The surface this nanobody covered on its target, an Immunity protein 35 domain-containing protein from Pseudomonadota, was mostly loop, with a few strand and helix residues alongside. All structures here were computed, and every verdict on binding came from a prediction rather than a measurement.

Target sequence: MLTFSKARRLAETWVEVTCGKEVELIRDAAIAKPYGWVFFYQSSAHLRDPDDFSSALIGNSPFLIDRDSGEIKVFGMARDTAFYLKEFESTLPPGQIYRKPEQPIWS

Starting nanobody: QLQLVESGGGLVQAGGSMRLSCAASGTISNYVVGWHRQAPGKQRELVAKIYRGGTTYDDSVKGRFTISRDNTKNTVYLQMNSLKVEDTAVYYCAALDMEKGYLNYWGQGTQVTVSS

Numbering is sequential along each chain and follows no antibody scheme. Residues belong to the binder unless marked as the target's.

At the start, CDR1 and CDR2 met the loop carrying target F53 and I58. CDR3 reached across to target F40, Q42 and H46, while framework residues R44 and W106 rested against target M77. Each variant was made from, and compared with, the best design up to that point, called the parent sequence.

The first variant combined G34→P with Y51→Q, and honestly, it looked like a big step backward in predicted binding. G34 in CDR1 had grazed target I58, and Y51 in CDR2 had lain against target F53. The variant could not be placed reliably, so there were no new contacts to inspect. Proline may have distorted the backbone, or glutamine may have been a poor substitute for the ring, but the pair did not separate these possibilities.

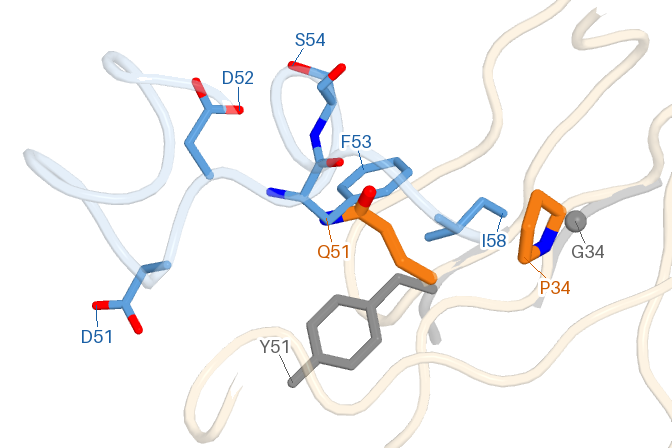
G34→P and Y51→Q laid onto the parent's pose, with old side chains in gray, new ones in orange, and target D51, D52, F53, S54 and I58 in blue. Throughout, dashed lines are the polar contacts of just the one model drawn; the text counts only contacts that most of the models share.

What A94→V produced was tighter predicted binding. Alanine at this CDR3 position had only brushed target I58 and G59, whereas valine packed against target I58. Its extra methyl groups probably filled space beside that hydrophobic side chain. This variant became the parent sequence.

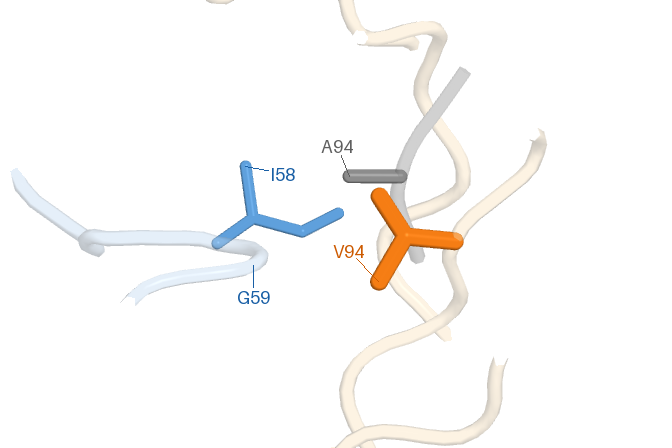
A94→V beside target I58 and G59.

In comparison to the parent sequence, the binder carrying Y51→F showed essentially no change in predicted affinity. Both rings sat against target F53, suggesting that the tyrosine hydroxyl added little in this setting. The parent sequence kept Y51.

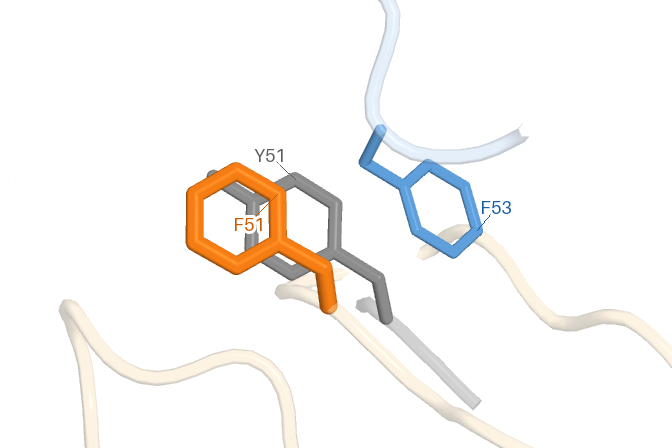
Y51→F beside target F53.

A note on K49→T: it left predicted affinity about as it was. The CDR2 lysine had hydrogen-bonded to the backbone of target F53, S54 and A56. Threonine gave up those bonds and leaned on target I58, while L46 lost its contact with that residue and N104 gained a hydrogen bond to target N60. The new interactions may have offset the losses. The mutation was not kept.

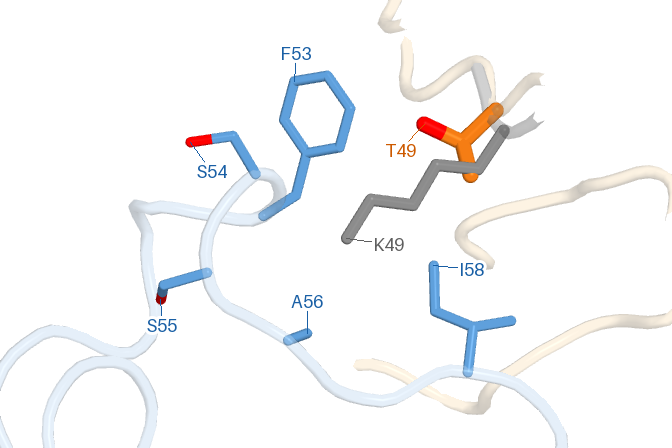
K49→T with target F53, S54, S55, A56 and I58.

For Y102→A, the predicted affinity came out essentially unaltered. The CDR3 tyrosine had spread over target I26, A29 and F40, of which alanine retained only F40. Elsewhere, R44 gained a hydrogen bond to target S61 and Y92 met target M77, while W106 lost a bond to that methionine's backbone. Either the ring contributed little or the framework adjustments compensated. Y102 stayed.

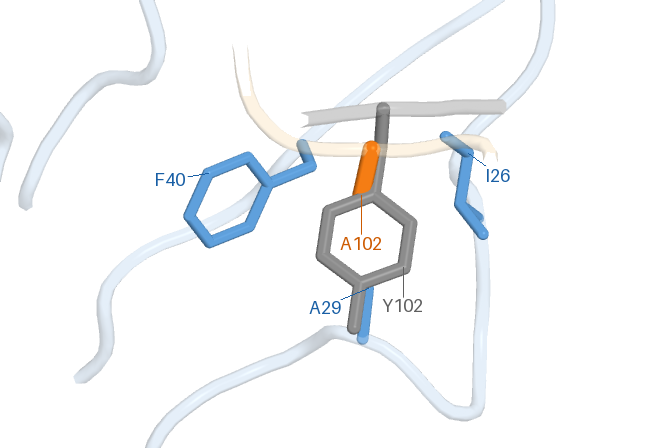
Y102→A with target I26, A29 and F40.

After V94→A and G101→D, the binder showed a loss in predicted affinity relative to the parent sequence. Alanine 94 scarcely reached target I58. G101 in CDR3 had used its backbone to hydrogen-bond with target Q42, whereas aspartate held no lasting contact, and the bond from W106 to the backbone of target M77 also disappeared. Undoing the helpful valine could explain the drop, leaving the aspartate's share uncertain. Both mutations were discarded.

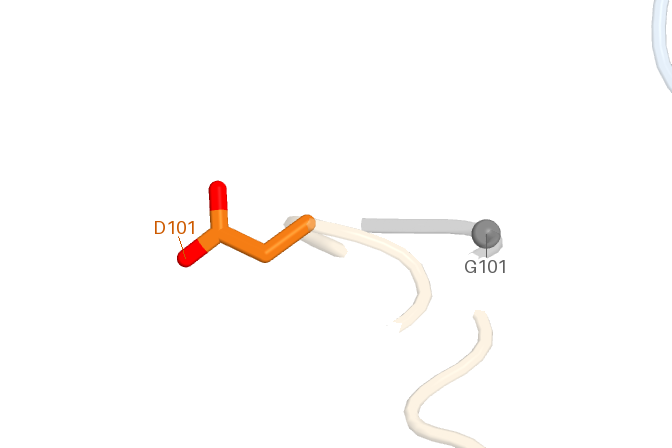
G101→D, with the old binder laid onto the new pose and no target residue near enough to draw.

Honestly, the K49→D mutant looked like a major setback for predicted binding and was dropped. No dependable bound structure emerged. Lysine had donated hydrogen bonds to the backbone of target F53, S54 and A56, which a charged aspartate cannot do. Since threonine had been tolerated without those bonds, their loss alone was a weak explanation. More plausibly, a negative charge sat badly among the loop's carbonyl oxygens.

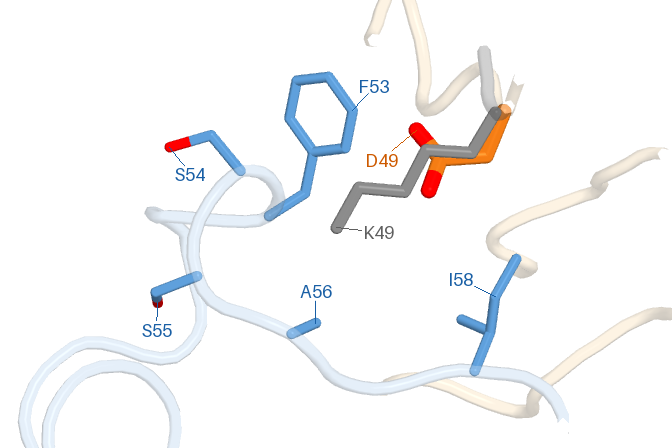
K49→D with target F53, S54, S55, A56 and I58.

What G54→M and T55→F produced together was stronger predicted binding. In CDR2, methionine 54 settled against target F53, which glycine had only skimmed, while position 55 stayed at the fringe of that ring. In the framework, Q38 gained contact with target M77, and R44 hydrogen-bonded to target S61 and the backbone of target F75, although W106 lost its bond to the backbone of target M77. A flexible, nonpolar methionine suits an aromatic face, but neither mutation was tried alone, so the credit belonged to the pair. Both entered the parent sequence.

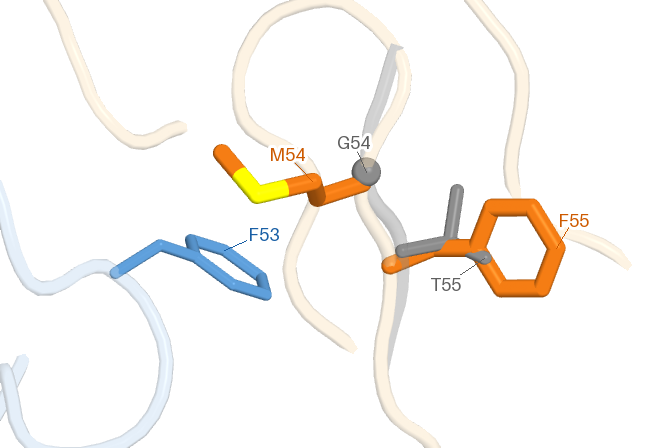
G54→M and T55→F beside target F53.

Compared with this new parent sequence, a variant repeating Y51→F showed no real change in computed affinity. Phenylalanine again preserved the contact with target F53, so the hydroxyl still appeared dispensable with the altered CDR2 around it. Tyrosine was retained.

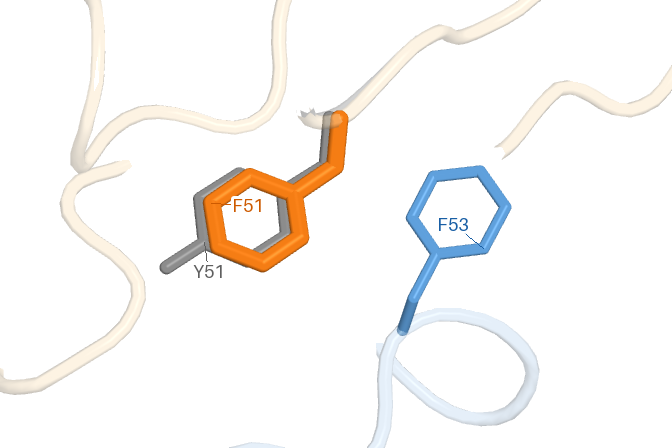
Y51→F in close-up with target F53.

As for V33→Y, it left predicted affinity roughly where it was. Both side chains at this CDR1 position made only glancing contact with target I58. The added bulk apparently found no useful target surface, and the mutation was not carried forward.

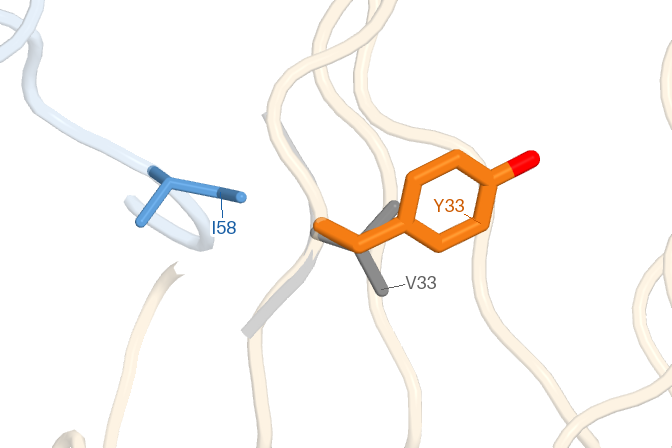
V33→Y near target I58.

The predicted affinity for T56→A also fell in the unaltered class. Threonine in CDR2 had rested on target F53, and alanine did the same. That suggested the contact needed neither the hydroxyl nor the branching of threonine. The parent sequence kept T56.

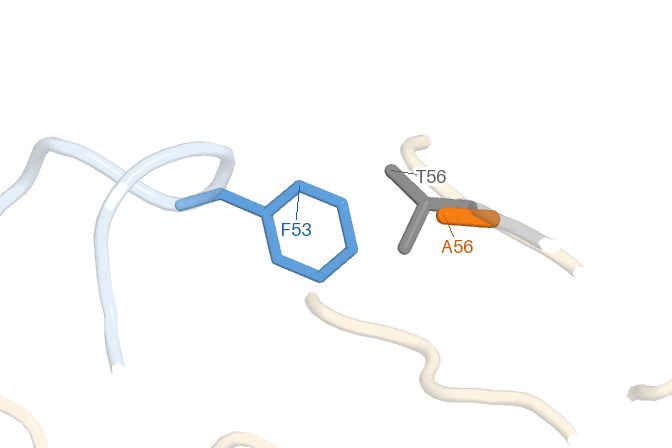
T56→A beside target F53.

After M98→E and N104→F, both in CDR3, the binder showed a large loss in predicted affinity. M98 had lain against target H46 and D51, whereas glutamate kept only the histidine contact and added a hydrogen bond to it. N104 had bonded to the backbone of target G59, and phenylalanine replaced that bond with packing along target I58, G59 and N60. H36 shifted its packing from target G59 to I58, Q38 left target M77, and R44 lost its bond to target F75.

An acid near target D51 and the loss of a backbone hydrogen bond were both plausible costs, though they could not be separated. Despite its new contacts, the variant was rejected.

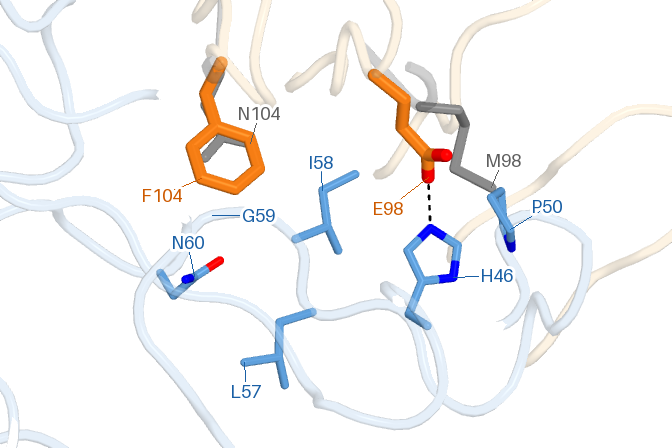
M98→E and N104→F, with the old binder laid onto the new pose, among target H46, P50, L57, I58, G59 and N60.

Frankly, the K49→N mutant looked like a long step backward in modelled binding. Asparagine still touched target F53 and I58 but made none of lysine's bonds to the loop backbone. N104 gained packing with target G59 as H36 lost it, and the contacts of Q38 with target M77 and R44 with target S61 disappeared.

A short polar amide may have been partly buried without partners, where threonine could offer a methyl group. That reading was tentative, because threonine had been tried on an earlier parent sequence. K49 stayed.

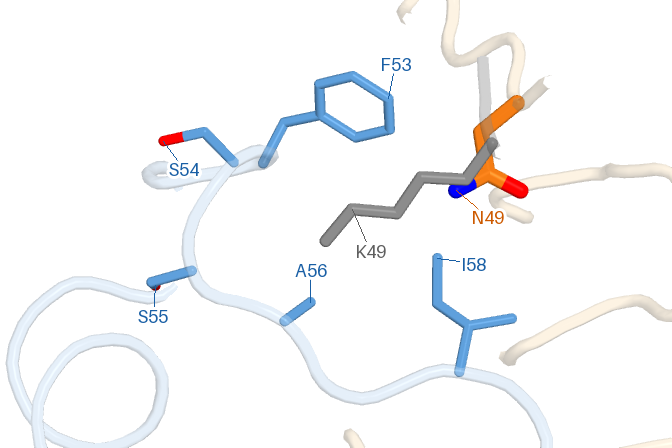
K49→N with target F53, S54, S55, A56 and I58.

What G34→M and I50→M produced was much weaker predicted binding, with no trustworthy placement on the target. Before mutation, G34 had lightly touched target I58, and I50 in CDR2 had done the same with target F53. Such marginal contacts did not explain the collapse, though crowding within the nanobody might have. Both variants that replaced G34 fared badly, but each carried a second mutation, so a need for glycine remained a suspicion. Neither methionine was kept.

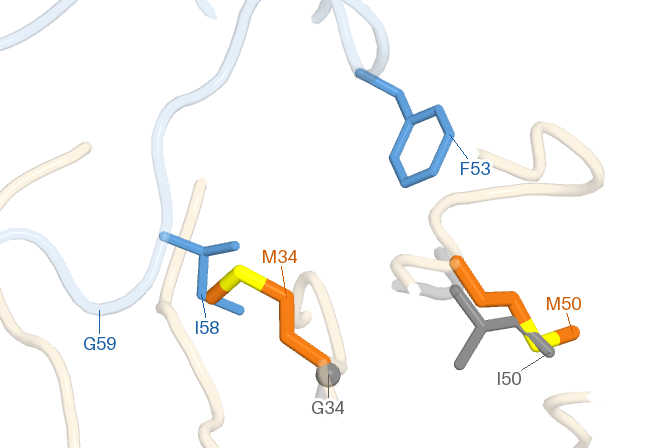
G34→M and I50→M laid onto the parent's pose, with target F53, I58 and G59.

Set against the parent sequence, the binder carrying Y51→I showed a steep loss of predicted affinity and was set aside. Isoleucine still met target F53, but V32 lost that contact, Q38 left target M77, and H36 moved its packing from target G59 to I58. New hydrogen bonds from Q1 to target D80 and Y102 to target H46 evidently did not compensate. Given that phenylalanine had been tolerated, the position seemed to need a flat aromatic ring, with hydrophobicity alone being insufficient.

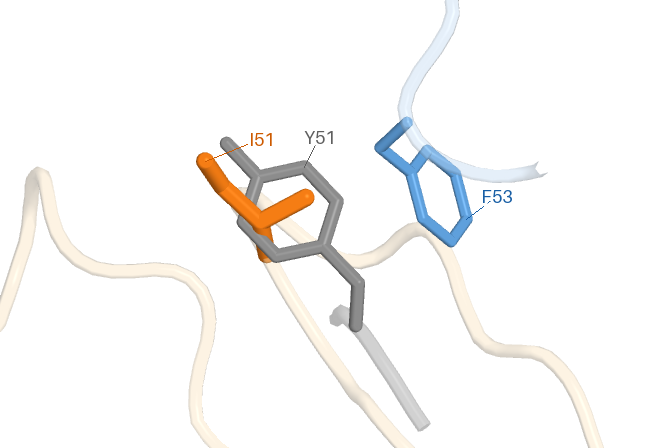
Y51→I beside target F53.

A note on V32→A: it improved predicted affinity. The CDR1 valine had touched target F53 and I58, and alanine kept only the latter. Meanwhile, binder Y51 gained a hydrogen bond to target D51, and R52 formed a salt bridge with the same aspartate. M98 lost its contact with target D51, as did L46 with target I58. The smaller side chain may have let the target loop settle closer to CDR2, bringing those polar partners within reach. This variant became the parent sequence.

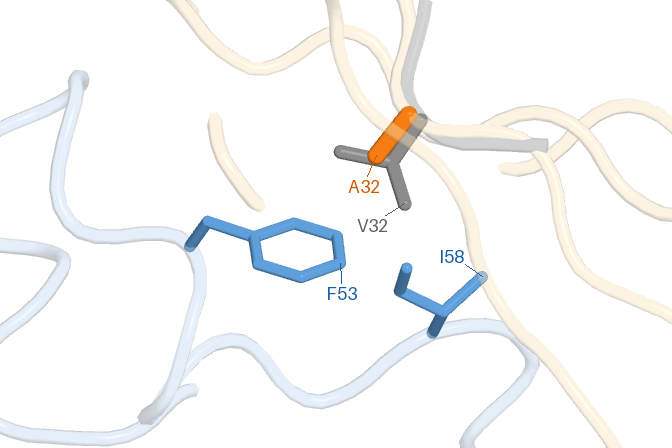
V32→A with target F53 and I58.

After V94→A and K100→D, the binder's predicted affinity fell below that of the parent sequence. V94 had by now been sitting against target G59, while alanine only grazed target I58 and G59. Position 100 in CDR3 had no persistent target contact as either residue. Q38 also lost target M77, and R44 its backbone bond to target F75. Removing the valine was the likelier cause, given its earlier benefit, although a charge effect could not be excluded. The pair was dropped.

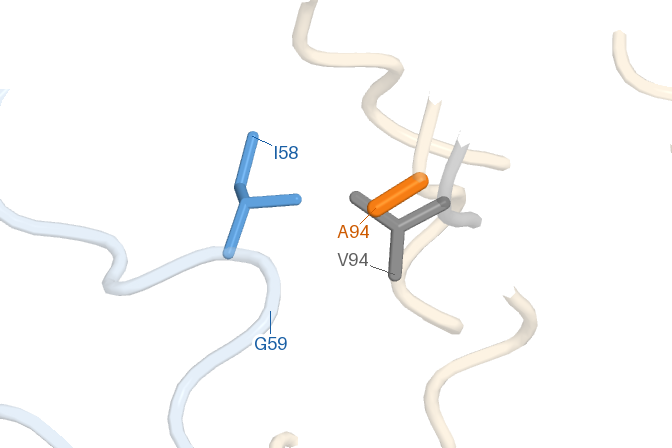
V94→A beside target I58 and G59.

For M98→S, predicted affinity was severely compromised. Methionine had nestled against target H46, F53 and A56, with its own backbone hydrogen-bonded to the histidine. Serine merely skirted target H46 and P50. Q38 and Y92 both lost target M77, and R44 lost its bond to target F75, while Q1 gained a bond to target D80 and N104 added contacts with target G59 and N60. The long nonpolar side chain probably anchored CDR3, a reading consistent with the earlier glutamate variant. M98 was retained.

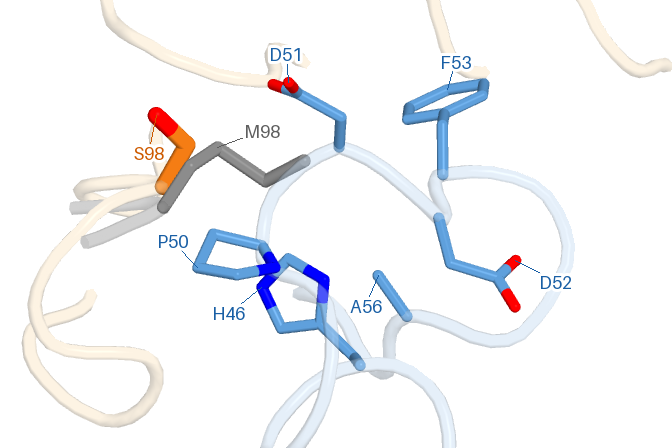
M98→S with target H46, P50, D51, D52, F53 and A56.

The best design overall carried V32→A, G54→M, T55→F and A94→V. Its predicted binding was far better than that of the starting nanobody, and its interface was modelled with confidence.

Final nanobody: QLQLVESGGGLVQAGGSMRLSCAASGTISNYAVGWHRQAPGKQRELVAKIYRGMFTYDDSVKGRFTISRDNTKNTVYLQMNSLKVEDTAVYYCVALDMEKGYLNYWGQGTQVTVSS

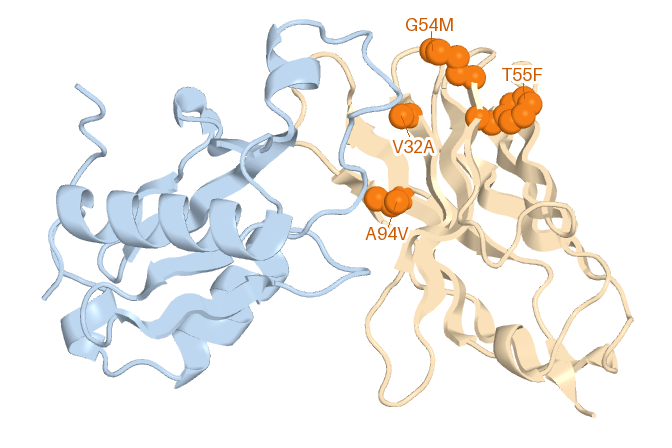
The whole final complex, with the target in pale blue, the binder in pale orange and the side chains that differ from the start as orange spheres.

Taken together, the predictions favored a binder that surrounded target F53, I58 and G59 with nonpolar side chains of suitable size: a small alanine at 32, valine over alanine at 94, and an aromatic ring at 51. They also favored M54 and F55 as a pair, and methionine at 98 against target H46, F53 and A56. Tyrosine and phenylalanine were interchangeable at 51, although both comparisons preceded the hydrogen bond to target D51.

Around that core, the favored design bonded to the target loop's backbone through H36, K49 and N104, paired R52 with target D51, and covered target M77 with framework residues including Q38, R44, Y92 and W106. Of these, only K49 was mutated alone, and threonine was its only tolerated replacement among those tried. The substitutions tried at 33, 56 and 102 made little difference.

The predictions argued against aspartate or asparagine at 49, isoleucine at 51, serine at 98 and a return to alanine at 94. Replacing G34, or combining E98 with F104, also looked risky, though that evidence came only from double mutants.